User: The target is a type II toxin-antitoxin system VapC family toxin from Acidimicrobiia.

Target sequence: MALVVDDHLLLDLLTETHPAWLADELQRHTVYTTGSWFYRVALAMRRWTGSGALSSRLTDLDPADQRRLLDKIGQLPEWIGLIGPRVLVPVMADLAVHRQPNLLTAEALAAALVTEATICVSVDSPLLRSGAADLEIGYRLV

Starting minibinder: KEMTEKERLLEKIIEVLPNEIERGFRKIKDSAGKNKEVVERYIKEVEFNSDLLKKVIEALEKARQ

The two are predicted to dock like this:
């Protein structure tokens, strides 16, 4: 089984603060994220925009955890999969023919279709949940 | 007999994923005899994408039932 994780869960993995259920899933399953969710973690780390929930979590990290996160953003661990845009973008464009998804939603649905993954999110997204249901993609709110 | 949205998207993946596999084989050919670690990485990419393609083809056949 495979999981596509959102930016908050990605941050949990990169800081090794992820919950026990995710640790159990990681032992025998492939973990993916999306380029945009990865970008959001990297951007929050680099710019400290200060207003989002992700930026707030980064501010709360002690210096050692911040250093570890910076290192992992520079060299994303190989066991976290990314599907390249040469495959994803055409699929995302086809999604847009019948939907008006935002970029994050389109990317997550496309990645989950390519990998047969369950999408795992920290914050409910009605658009993503509805799209996942229509496409028979697993959806888990943590 | 109208195709579902899922079927159309799976067909799109089946259309594009082989192009990535073919590109992987070209990268292997172009790197042969130069850098063993790079060649091994490209082989793993081809294997990864080939496994995805197999799974997507199976998913499409199930969706058509």

Advisor: All structures and binding effects described here come from computation rather than experiment.

User: What does the binder mutation K12I do in the first round?

Advisor: It is predicted to leave binding about the same. On the binder's first helix, K12 lies against the target's P90, V91 and D94. Isoleucine keeps P90 and D94 but loses V91, while the binder's R8 gains a salt bridge to D94 and a contact with the target's H98. These changes may offset each other. The starting design remains the parent, the best so far and the basis for the next round.

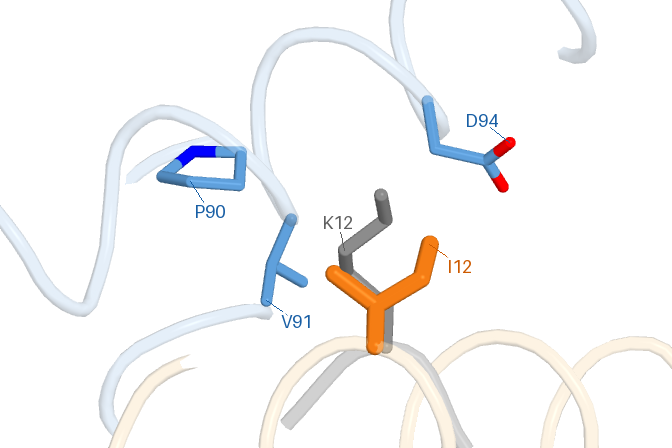
K12I beside the target's P90, V91 and D94, with the old side chain gray, the new one orange and target residues blue. The close-ups each come from a single predicted structure, whose polar contacts are dashed; the text follows the consensus of the predictions, so the two can differ.

User: What about L52E, on the second helix?

Advisor: Binding is predicted to diminish sharply, so the mutation is dropped. L52 rests against the target's T115, but with glutamate the binder has no reliable modelled placement. A likely reason is that a charge is costly to bury here, and it may also be repelled by the target's nearby E116.

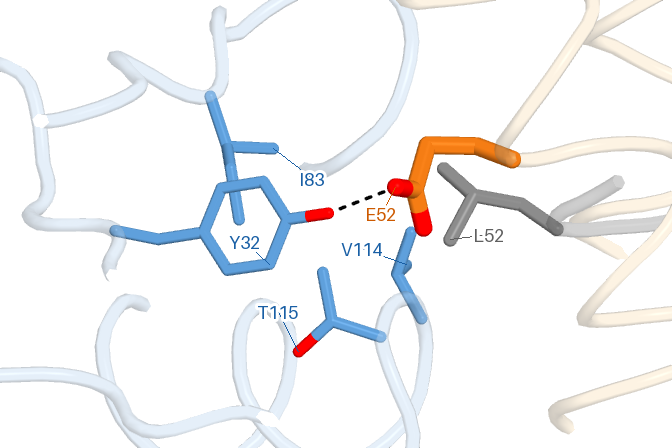
L52E with the target's Y32, I83, V114 and T115.

User: How does L9M fare?

Advisor: It is predicted to diminish binding greatly. The binder's L9 nestles among the target's D94, L95, L113 and L135, and the methionine variant yields no trustworthy complex. Both side chains are hydrophobic, which suggests that this pocket favors leucine's branched shape over a longer, more flexible chain. L9 stays.

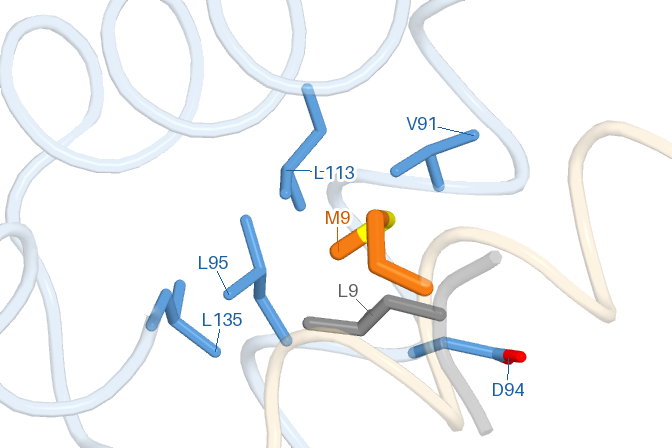
L9M laid onto the parent's pose, with the target's V91, D94, L95, L113 and L135.

User: And A59D?

Advisor: A large drop in binding is predicted, and the parent is kept. A59, on the binder's second helix, only grazes the target's E116. Aspartate would bring a negative charge close to that glutamate, which may explain why the variant has no well-defined binding position.

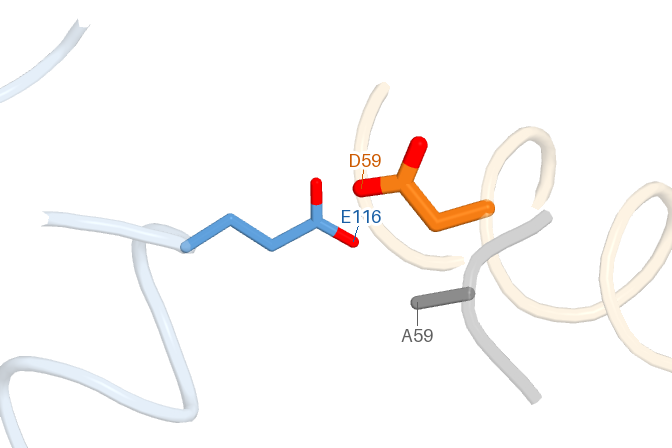
A59D near the target's E116.

User: What happens with K6R/K12L/L52N?

Advisor: Together they are predicted to diminish binding severely. In the parent, K6 forms a salt bridge with the target's E136, touches L135 and hydrogen-bonds to its backbone. K12 covers the target's P90, V91 and D94, and L52 meets T115. The variant cannot be placed with confidence, so the loss cannot be traced to one mutation, and none is carried forward.

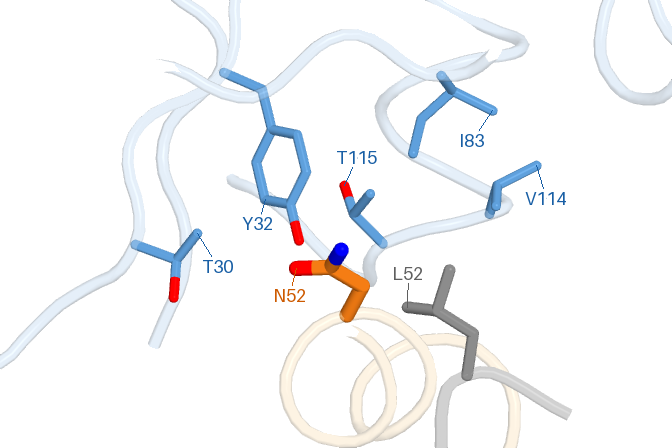
L52N laid onto the parent's pose, with the target's T30, Y32, I83, V114 and T115.

User: What does E5L do?

Advisor: It is predicted to boost binding substantially. Near the start of the binder's first helix, E5 makes a salt bridge with the target's R99 and touches L135. Leucine gives up that charge pair but lies against H98, R99 and L135, and the binder's K12 gains a salt bridge to the target's D94. The broader nonpolar contact and the new charge pair plausibly outweigh what is lost. This design becomes the parent.

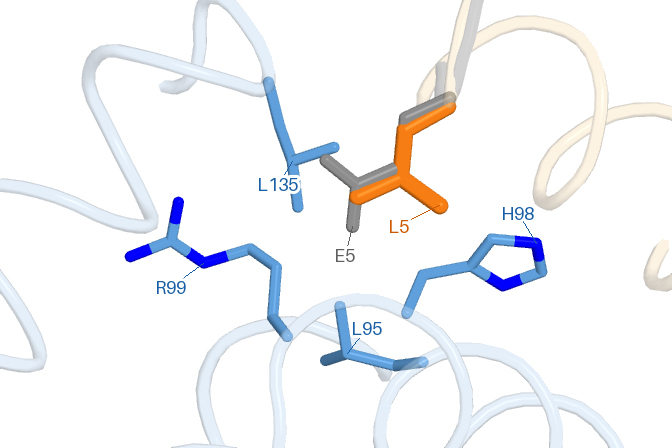
E5L among the target's L95, H98, R99 and L135.

User: How about R8H/L17D/K55L?

Advisor: This set is predicted to diminish binding heavily and is discarded. The binder's R8 and K55 just brush the target's H98 and E116, respectively, while L17 sits against V87. No dependable complex emerges for the variant. Putting aspartate against a hydrophobic valine is a plausible cause, though the round does not separate the three mutations.

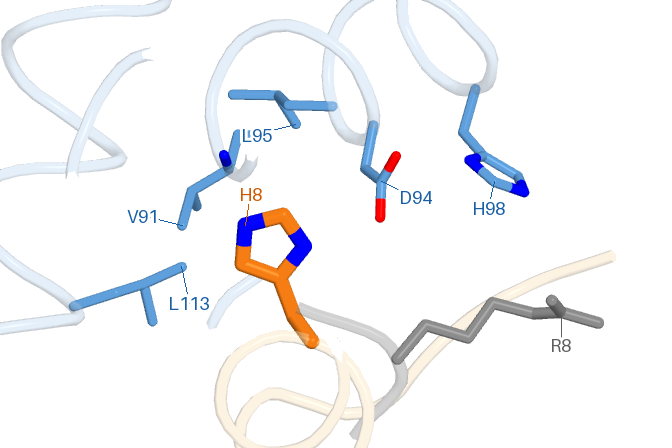
R8H laid onto the parent's pose, with the target's V91, D94, L95, H98 and L113.

User: And L5Y/R23Q/L52V?

Advisor: Predicted binding diminishes steeply, so the parent stands. Its L5 contacts the target's H98, R99 and L135, its R23 lies against the similarly charged R86, and its L52 touches T115. The variant's placement is too uncertain to show new contacts. Tyrosine could be too bulky or valine too short, and any relief from removing the charge at binder position 23 is evidently not enough.

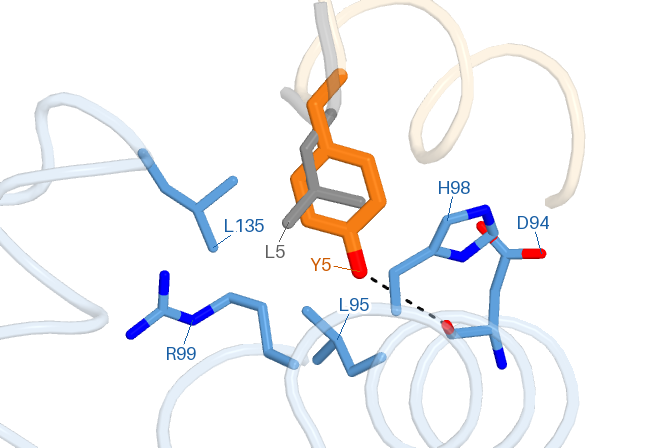
L5Y with the target's D94, L95, H98, R99 and L135.

User: What comes of I13E/R23V/F48N?

Advisor: They are predicted to diminish binding by a wide margin and are not kept. The binder's I13 fits against the target's V91, L113 and V114, F48 leans on Y32 and I83, and R23 meets R86. The variant settles into no credible arrangement. Turning two hydrophobic contact residues into charged or polar ones probably hurts, although each mutation's share is unknown.

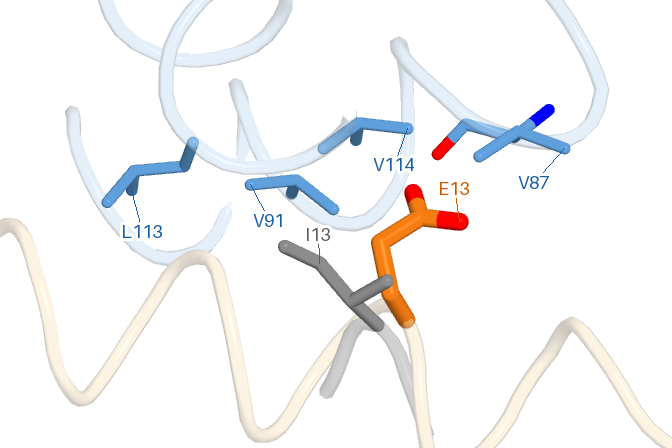
I13E laid onto the parent's pose, with the target's V87, V91, L113 and V114.

User: What about L5E/F48M/L52N?

Advisor: The combination is predicted to boost binding strongly, and it becomes the parent. Binder position 5 returns to glutamate, regaining the salt bridge to the target's R99 and keeping L135 while losing H98. M48 touches the target's Y32 and I83, as phenylalanine did. N52 keeps leucine's contact with T115, adds V114 and hydrogen-bonds to Y32.

Because L5E only undoes an earlier gain, the benefit most likely comes from F48M/L52N, though neither is tried alone. A neutral amide can hydrogen-bond without the burial cost of a charge, which could explain the contrast with L52E. L52N also appeared in the discarded K6R/K12L/L52N, so the accompanying mutations matter.

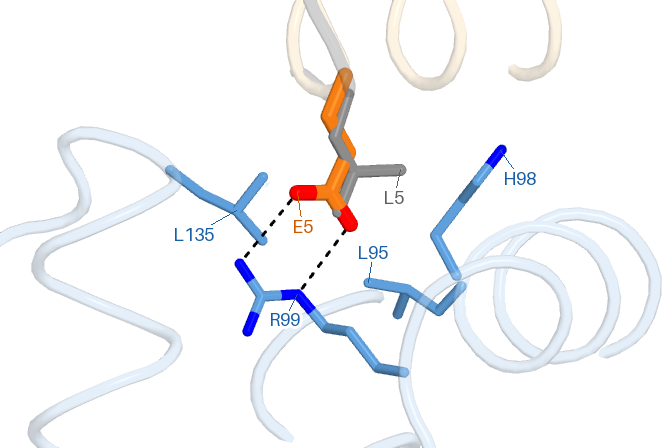
L5E among the target's L95, H98, R99 and L135.

User: How does E5D/L9F/R41L do?

Advisor: The prediction is for greatly diminished binding, leaving the parent unchanged. Its E5 pairs with the target's R99, L9 fills the pocket lined by L95, L113 and L135, and R41 on the second helix contacts E78. With no reliable structure for the variant, the causes are conjecture. Aspartate may fall short of R99, phenylalanine may crowd the pocket, and leucine removes a positive charge beside E78.

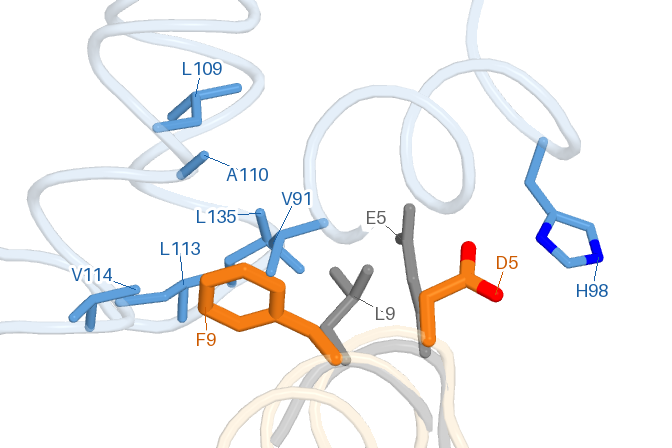
L9F and E5D laid onto the parent's pose, with the target's V91, H98, L109, A110, L113, V114 and L135.

User: And K12R/E20P/N52F?

Advisor: These are predicted to diminish binding drastically, and all are dropped. The binder's K12 spans the target's P90, V91 and D94, E20 lies along R86 and V87, and N52 hydrogen-bonds to Y32. How the variant would sit is unresolved. Arginine keeps lysine's charge, but proline could distort the first helix and phenylalanine cannot make asparagine's hydrogen bond, so those two are the likelier causes.

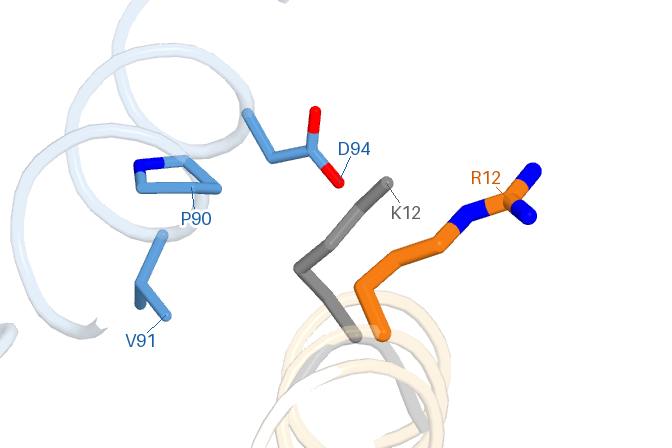
K12R laid onto the parent's pose, with the target's P90, V91 and D94.

User: What is the effect of K12I/I13V/S31P?

Advisor: It is predicted to diminish binding, so the parent is retained. I12 keeps lysine's contacts with the target's P90, V91 and D94, but the smaller V13 holds only V114, losing V91 and L113. Binder position 31 has no lasting target contact as serine or proline.

Elsewhere, the binder's K6 loses its packing against L135 and N52 loses V114, while E5 adds packing against R99, and R8 touches H98 and forms a salt bridge with D94. Since K12I was about neutral in the starting design, I13V is a reasonable suspect, though proline may also disturb the helix.

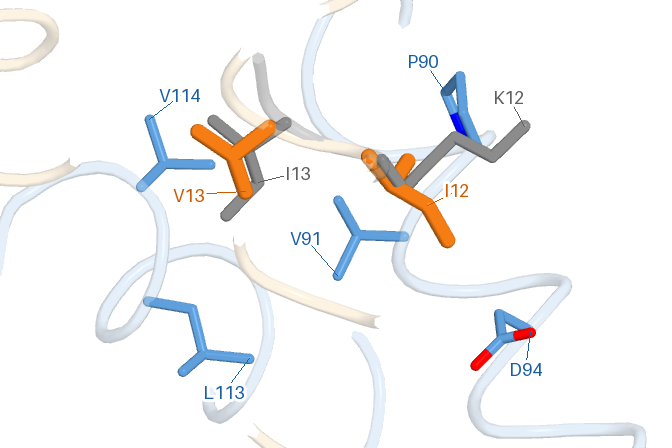
K12I and I13V with the target's P90, V91, D94, L113 and V114.

User: What does K55N do?

Advisor: Predicted binding is essentially unchanged. K55, on the binder's second helix, rests on the target's E116, which the shorter asparagine hardly reaches. That contact therefore seems to contribute little. With no clear gain, the parent keeps K55.

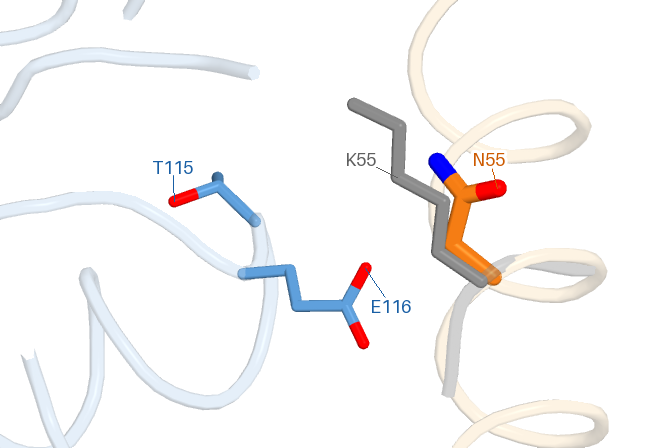
K55N beside the target's T115 and E116.

User: How about E5W/I13L/E20Y?

Advisor: Binding is predicted to diminish markedly, and the set is left behind. In the parent, E5 pairs with the target's R99, I13 meets V91, L113 and V114, and E20 touches R86 and V87. The variant has no convincing modelled fit. Two large aromatic rings replace acids that lie near target arginines, and leucine reshapes a hydrophobic contact, so any of the three could contribute.

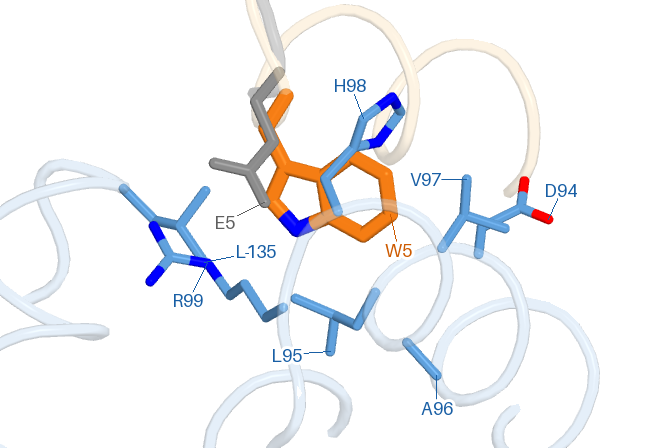
E5W laid onto the parent's pose, with the target's D94, L95, A96, V97, H98, R99 and L135.

User: And R23E?

Advisor: It is predicted to diminish binding sharply. The binder's R23 lies against the target's R86, so glutamate might be expected to turn repulsion into attraction, yet the variant cannot be positioned reliably. The contacts do not explain this. R23 may supply useful packing or support the binder's own fold, and it stays.

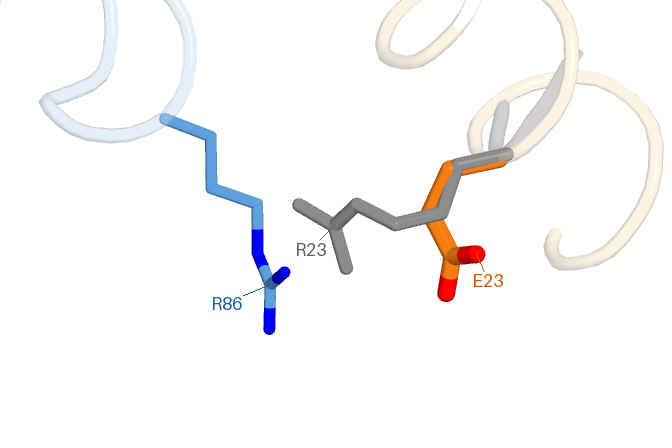
R23E laid onto the parent's pose, near the target's R86.

User: What happens with L9S/V16I/K55I?

Advisor: A major loss of binding is predicted, so the parent holds. Its L9 contacts the target's D94, L95, L113 and L135, V16 sits on V87 and P90, and K55 touches E116. The variant gives no dependable structure. Small, polar serine would leave the leucine pocket underfilled, which fits the sensitivity seen with L9M, but the other two mutations cannot be ruled out.

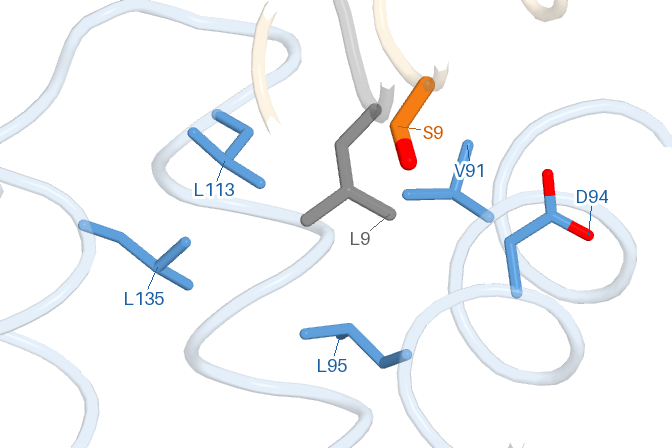
L9S laid onto the parent's pose, with the target's V91, D94, L95, L113 and L135.

User: And E20D?

Advisor: This mutation is predicted to diminish binding and is not kept. E20, on the binder's first helix, reaches both R86 and V87 of the target, whereas aspartate touches only V87. The charge is the same, so the shorter reach probably matters, perhaps along with aspartate's weaker tendency to form helices.

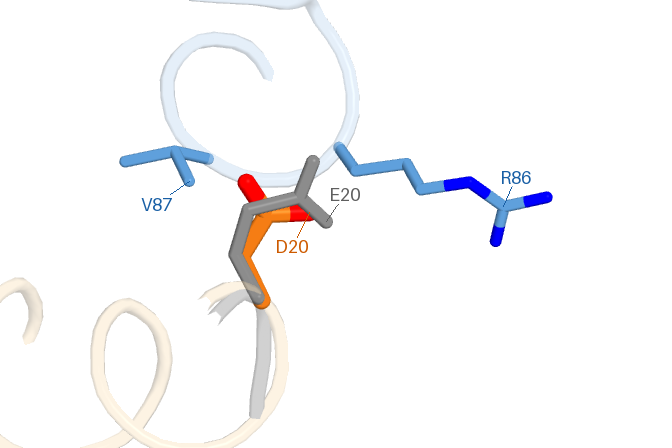
E20D beside the target's R86 and V87.

User: Which design is best overall?

Advisor: It is the one from the L5E/F48M/L52N round. It differs from the start only by F48M/L52N, has a confidently modelled interface and is predicted to bind far better.

Final sequence: KEMTEKERLLEKIIEVLPNEIERGFRKIKDSAGKNKEVVERYIKEVEMNSDNLKKVIEALEKARQ

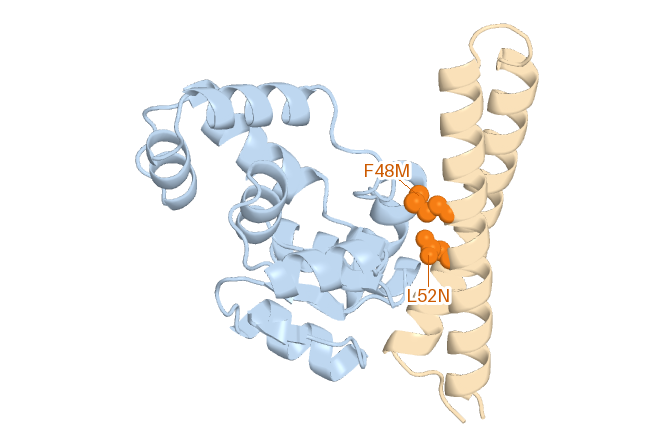
The final complex, with the target pale blue, the binder pale orange and the side chains that differ from the start as orange spheres.

User: What does this target want from a binder?

Advisor: The predictions favor a hydrophobic stripe along the binder's first helix. L9 fills the pocket formed by the target's L95, L113 and L135, I13 covers V91, L113 and V114, and V16 and L17 meet V87. The evidence is most direct for leucine at position 9, where even methionine is predicted to diminish binding greatly.

Long charged side chains border that stripe, with the binder's K6 pairing with the target's E136, and E20 and R23 lying against R86. Binder position 5 can use glutamate to pair with R99, although leucine is favored in the starting background and remains untried with the final second helix. On that helix, the predictions favor hydrophobic M48 against the target's Y32 and I83 together with neutral, polar N52 hydrogen-bonding to Y32. Binder positions 12 and 55 tolerate isoleucine and asparagine, respectively.

The predictions argue against acids at binder positions 23, 52 and 59, and against shortening E20. Less certainly, since these mutations came in groups, they also disfavor polar or smaller residues in the hydrophobic stripe, aromatic rings at position 5 and prolines in the first helix.